# Designing a minibinder against a bacterial methyltransferase

The target is a bacterial 3-demethylubiquinone-9 3-methyltransferase.

Target sequence: MTKQIYPCLWFDGQAEAAATFYCGIFKNSKITSANPMVVNFELNGQRFTGLNGGPEFRFNEAISFTVDCDNQQEIDHYWNSLIADGGSEGRCGWLKDKFGVSWQIVPSNLAELLSDPAKAEKVMQAFLKMNKFDIATLENV

Starting binder sequence: SREKRQVKAPTAPYLLRLFQRVLRETVRDEIRAASGGGGNAEERIAFHRRLIDEAVDRHVRAVEEGAAAGQPTVDRLTLAAVMINTAHAIKTA

Structure prediction before any mutation:
């Protein structure tokens, strides 16, 4: 059995607060262990470590986590929950949460919509104007 | 004549060139709206256009060279990810 690769997220004291925040958003999630220095947790079966490593590093857009969504309820849930309490909207499905971690909340059918030659240009015009993706708008162009 | 052929998905170069045009137009319009047409808007539009063109030209060249070498066609999920992430990068520059 292949050992899973997992992210270690660097925080300045907020590792457990971050893990608690994410575990309130992803239903299949739990904190597996915690102390003031290290929090181990799982989101949808994916292992994470949160490390209180100090103020030396900050998150940026070079790393992001992608959540594929099948419907608007999933998009709205993740988008609104992840930007809460000090996060910010980005463009084209991107957001930054209150800890500075970047996320992409993406409809799972966007590639299919772009494959329809009758609609591709209008789909592009629509999604390029969006922050949070709206599936109905993309489907009805 | 014969039975209608399957509707073909657009090719990767076609989609990338279409995306390039739509992204140029969208970014231009956003810069003009933000500046009211004043200041250095035209310089910023030209700057972003160069970034868009360089990014998309790299992807189109890679796809076309791969096809000439007999490599598999680029899948739809990869193209969608390229477009989303290129648009995000350009709009934050």

All structures and binding effects described here are computed predictions, not measurements.

## The binder's first helix and the target's E121 and M124

What does L18->Y + H88->L do to the starting design, our reference? The binder's L18, in its first helix, rests against target E121 and M124, while H88, in its third, lies against target W94. The pair is predicted to be very harmful. No reliable bound arrangement emerges, so there are no new contacts to inspect, and either mutation could be responsible.

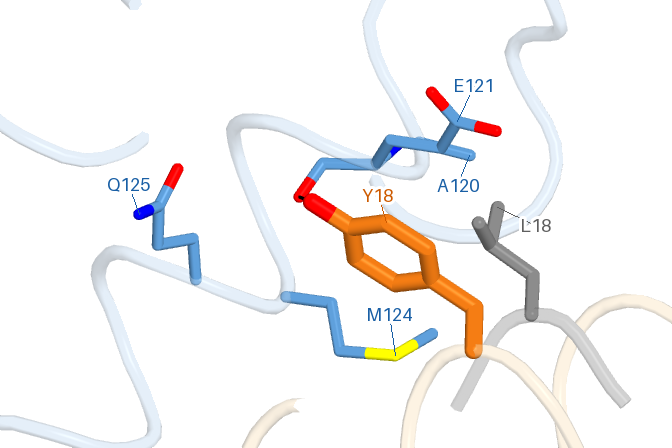
L18->Y near target A120, E121, M124 and Q125, with the old side chain in gray, the new one in orange and target residues in blue. Throughout, dashed lines are the polar contacts of just the one model drawn; the text follows the consensus of the predictions, so the two can differ.

How does L18->K + H88->Y fare, replacing the same neighbors of target E121, M124 and W94? The calculation finds little difference, and the reference stays. K18 keeps both contacts and forms a salt bridge with E121, while Y88 touches target E61 and R91 as well as W94. Lysine's flexible carbon chain may stand in for leucine, but the extra contacts bring no net gain.

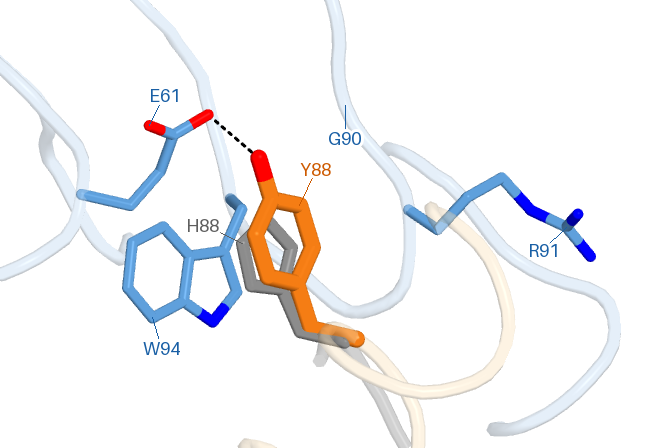
H88->Y beside target E61, R91 and W94.

Can the first helix take L15->S + V22->I? Binder L15 only grazes target L114, A120 and M124, whereas V22 sits against M124, Q125 and L128. This candidate comes out level in the prediction. S15 just brushes M124, and I22 adds E121 to valine's partners. Trimming a marginal contact and slightly enlarging a hydrophobic one probably alters little.

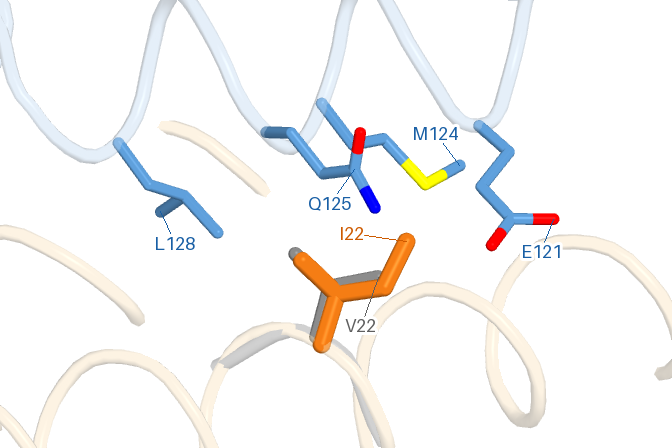
V22->I with target E121, M124, Q125 and L128.

What about T26->M, a turn further along, where the binder's threonine meets target L128? It is disfavored by the calculation. M26 still touches L128, but binder K91 loses its packing against target C92 and L128. The longer side chain may crowd a spot where the two binder helices share L128.

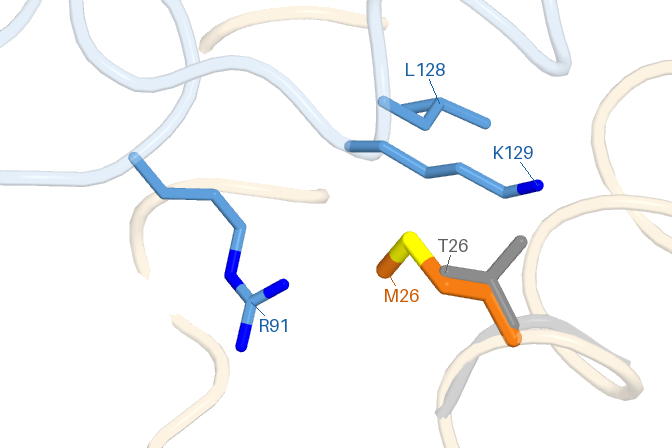
T26->M near target R91, L128 and K129.

What happens with L18->V + E30->I? Binder L18 contacts target E121 and M124, and E30 forms a salt bridge with target R91. The candidate comes out far behind in the prediction. V18 retains both partners, but I30 hardly reaches R91, and binder K91 loses its hydrogen bond to the target's L128 backbone. The missing salt bridge is a plausible cause, although valine's shorter reach could also matter.

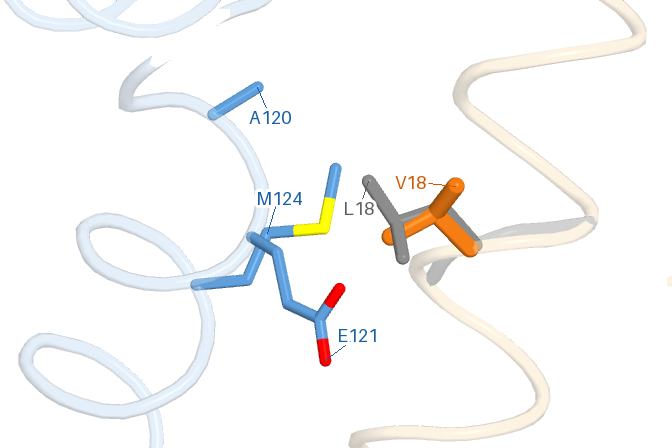
L18->V beside target A120, E121 and M124.

How does L18->W do alone, in place of the leucine lying across target E121 and M124? It is predicted to be very harmful. W18 keeps M124 but loses E121. Together with the tyrosine candidate, this suggests that a bulky, rigid ring fits poorly where leucine, and apparently lysine, can settle.

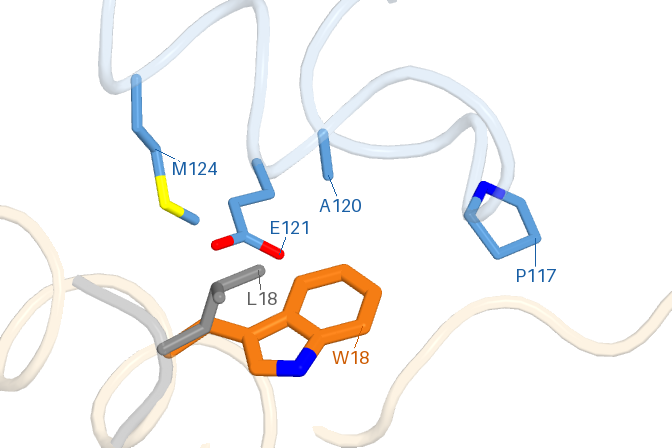
L18->W with target P117, A120, E121 and M124.

Does V22->K suit the binder position touching target M124, Q125 and L128? The calculation disfavors it. K22 gains a salt bridge to E121 but lets go of L128, and binder N85 loses its hydrogen bond to target Q104. A charge beside this largely nonpolar patch probably costs more than the ion pair returns.

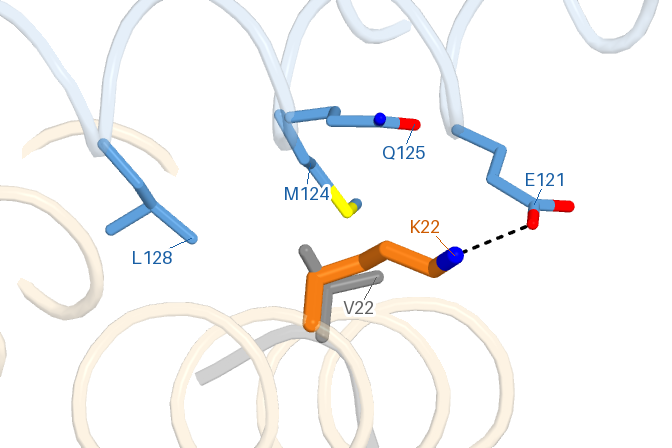
V22->K near target E121, M124, Q125 and L128.

## The hydrophobic surface and the W94 edge

What follows from A80->L + I84->L in the binder's third helix? A80 touches target A111, and I84 nestles among C92, V106, L110 and F133. The pair is predicted to be harmless, without displacing the reference. L80 adds target L110 and L84 adds F127, while binder V7 leaves target P117. This surface seems to accept different aliphatic shapes without rewarding the extra bulk.

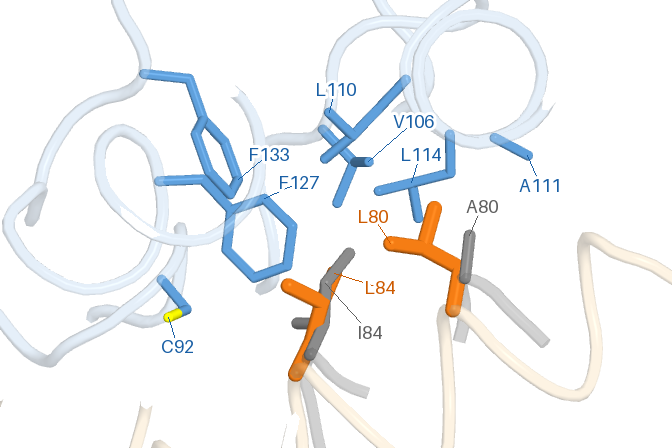
A80->L + I84->L among target C92, V106, L110, A111, L114, F127 and F133.

And F19->S, at the binder ring that lies against target M124 and L128? This mutation comes out behind in the prediction. Serine scarcely reaches either residue, and the binder shifts: Y14 finds target E121, but R21 loses its salt bridge there and V22 leaves M124 and Q125. The phenylalanine likely helps seat the whole helix.

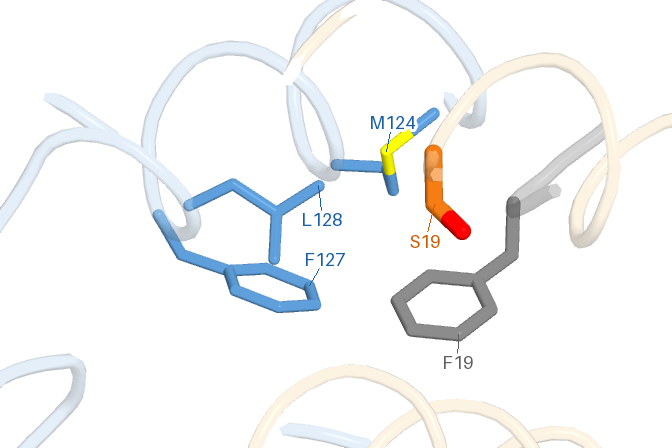
F19->S beside target M124, F127 and L128.

What is the effect of R2->P + H88->F? Binder R2, in the N-terminal loop, has no lasting target contact, and H88 touches W94. The pair is favored by the calculation and becomes the reference. P2 also stays clear of the target, while F88 spans E61, R91 and W94. A nonpolar ring may suit the tryptophan and the carbon chains of its charged neighbors. However, Y88 made the same contacts without a net gain, and proline's share is unknown.

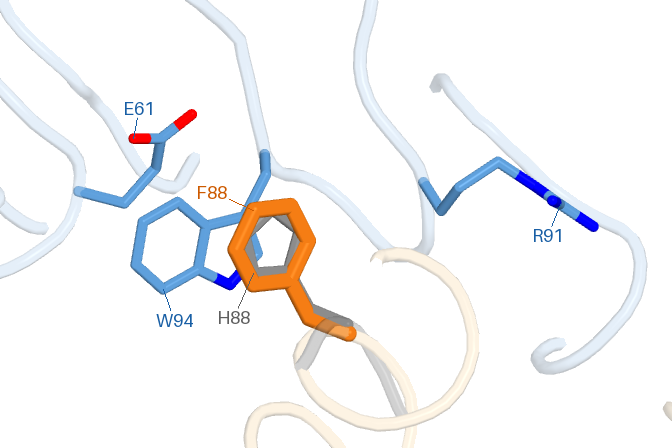
H88->F with target E61, R91 and W94.

Does P13->L matter, given that this first-helix proline makes no consistent target contact? It is predicted to be helpful and is carried forward. L13 makes no steady contact either, but binder L15 now meets target S115 and I84 meets F127, while P10 leaves P117. The effect appears indirect: removing a proline, which cannot donate a backbone hydrogen bond, may let the helix settle differently.

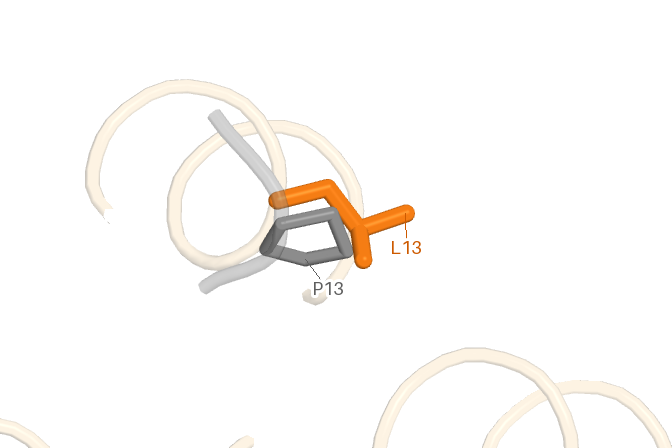
P13->L, with no target residue close enough to draw.

## Around the target's A111, L128 and R91

How does V22->I + R76->K compare with this reference? Binder V22 touches target M124, Q125 and L128, and R76, in the third helix, now lies along A111, E112 and S115. The prediction is essentially unchanged. I22 again adds E121, while K76 gives up A111 and forms a salt bridge with E112. Both swaps preserve the side chain's character, which may explain the tie.

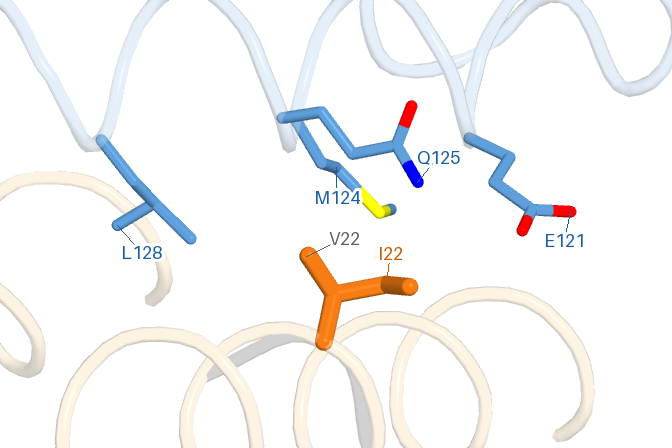
V22->I against target E121, M124, Q125 and L128.

What if the combination is R76->K + A87->E? Besides the arginine along target A111, E112 and S115, this replaces a binder alanine that only skims C92, F127 and L128. The calculation strongly disfavors it. K76 behaves as before, and E87 pairs with target R91 while pressing on C92 and L128. Binder I84 loses F127, and K91 loses L128. Since K76 was tolerated in the previous candidate, suspicion falls on forcing a larger, charged residue into nonpolar surroundings.

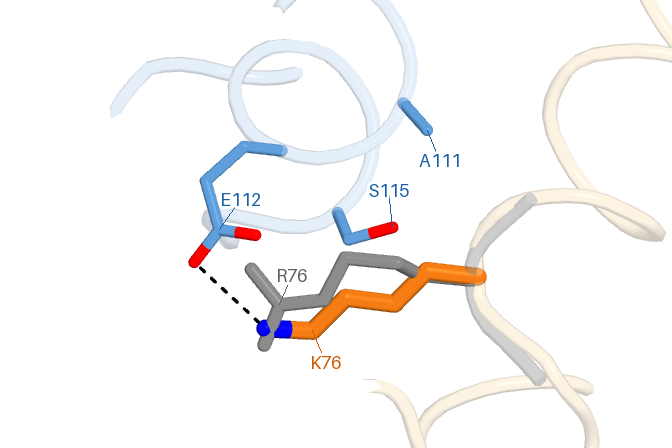
R76->K near target A111, E112 and S115.

Where does V22->A + L77->E land? Binder V22 contacts target M124, Q125 and L128, while L77 is only just within reach of A111. It comes out even in the prediction, so neither mutation is kept. A22 retains only faint contact with M124 and L128, and E77 settles against A111. Position 22 may tolerate shrinking better than charge, unless E77 is masking a loss.

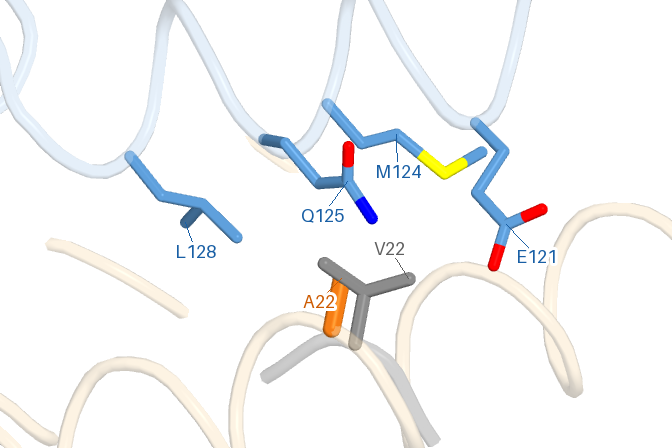
V22->A with target E121, M124, Q125 and L128.

What about L77->E + K91->L? Binder L77 grazes target A111. Binder K91 touches target R91, C92 and L128 and hydrogen-bonds to the L128 backbone, but its positive charge sits close to the arginine's. The candidate comes out ahead in the prediction, and both mutations enter the reference. E77 rests on A111, and L91 keeps only the contact with target R91. Relief of charge repulsion plausibly outweighs the lost hydrogen bond, though the leucine is never tested alone.

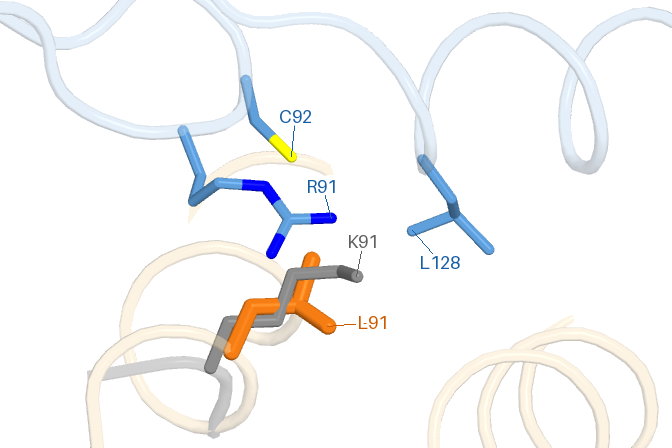
Binder K91->L beside target R91, C92 and L128.

Does E77->G + F88->Y change the picture? Binder E77 touches target A111, and F88 covers E61, R91 and W94. The pair is predicted to be harmless but no better, leaving the reference in place. G77 all but loses A111, while Y88 keeps all three partners. This suggests that the glutamate is dispensable and that either ring can serve at 88.

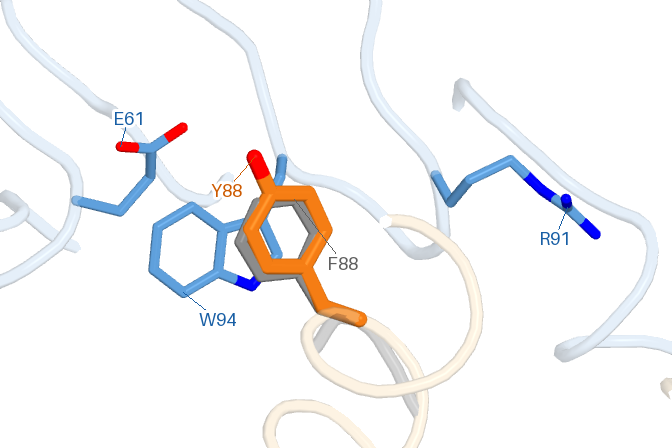
F88->Y against target E61, R91 and W94.

How is F19->L + N85->I received? In this reference, binder F19 leans on target M124, and N85 hydrogen-bonds to W94. The pair is predicted to be harmful. L19 keeps M124, but I85 cannot make the hydrogen bond and only brushes W94 and Q104. Binder I84 also loses target F127. Losing the polar anchor is a likely cause, though the smaller side chain at 19 may contribute.

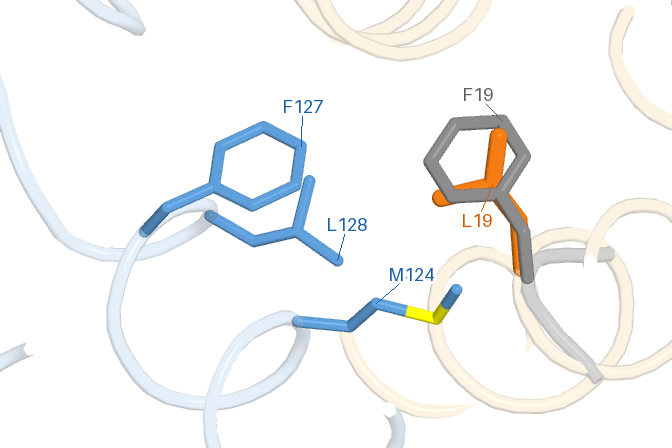
F19->L near target M124, F127 and L128.

## Near the target's L114 and away from the interface

What does M83->L do where the binder's third helix meets target L114 and M124? The calculation shows no real preference, and methionine stays. L83 holds L114 but no longer reaches M124. The binder's first helix also covers M124, which may make that contact expendable.

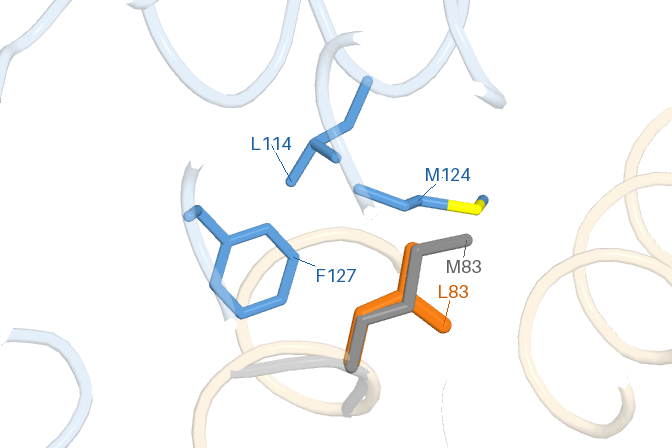
M83->L with target L114, M124 and F127.

Does A34->S have an effect, at a first-helix binder position with no regular target partner? It is predicted to be neutral and is not adopted. S34 makes no stable contact either, and so small a change away from the interface probably goes unnoticed.

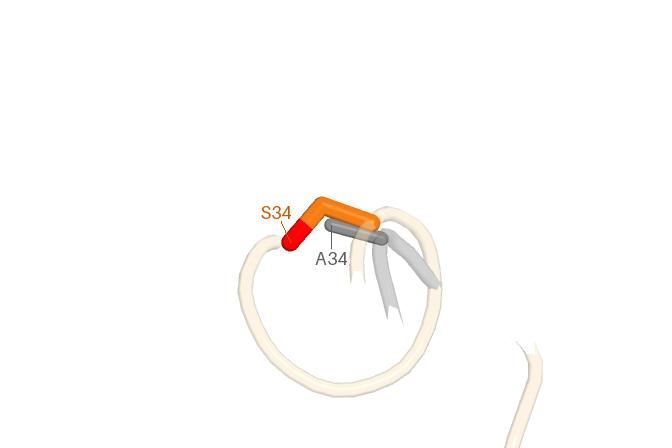
A34->S, with no target residue near enough to show.

## What this target wants from a binder

The best design carries R2->P + P13->L + L77->E + H88->F + K91->L. It comes out far ahead of the start in the prediction, with a confidently modelled interface.

Final binder sequence: SPEKRQVKAPTALYLLRLFQRVLRETVRDEIRAASGGGGNAEERIAFHRRLIDEAVDRHVRAVEEGAAAGQPTVDRETLAAVMINTAFAILTA

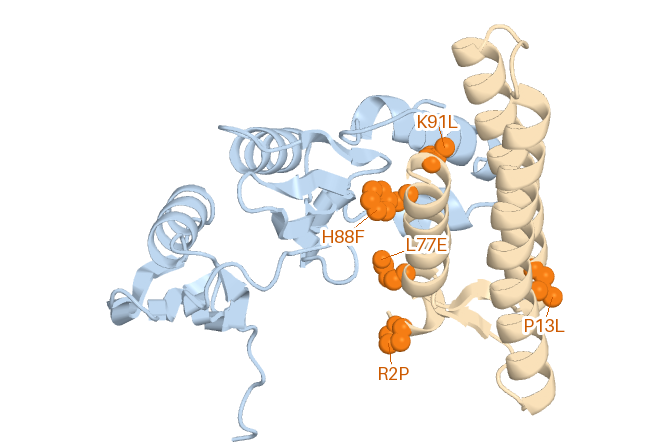
The final complex, with the target in pale blue, the binder in pale orange and side chains that differ from the start as orange spheres.

The predictions favor two helices presenting hydrophobic side chains to the target's L110, L114, M124, F127 and L128. On the binder's first helix, that means leucine at 18, phenylalanine at 19, a small or medium nonpolar residue at 22 and the compact threonine at 26. Leucine is preferred to proline at 13, despite making no steady contact. On the third helix, 80, 83 and 84 accept leucine, while 87 seems best left small.

Around this core, the favored design keeps salt bridges from binder R21 to target E121 and from binder E30 to target R91, plus the hydrogen bond from binder N85 to target W94. It places an aromatic ring at 88 against W94 and an uncharged residue at 91 beside the target's arginine. These preferences are less certain, because R21 was never varied and the others changed only in pairs.

The calculations argue against bulky rings at binder position 18, serine at 19, methionine at 26, lysine at 22 and probably glutamate at 87. The last two each form a new salt bridge in a candidate that still falls behind, so an ion pair appears to be a poor trade when it disturbs the packing around the target's L128.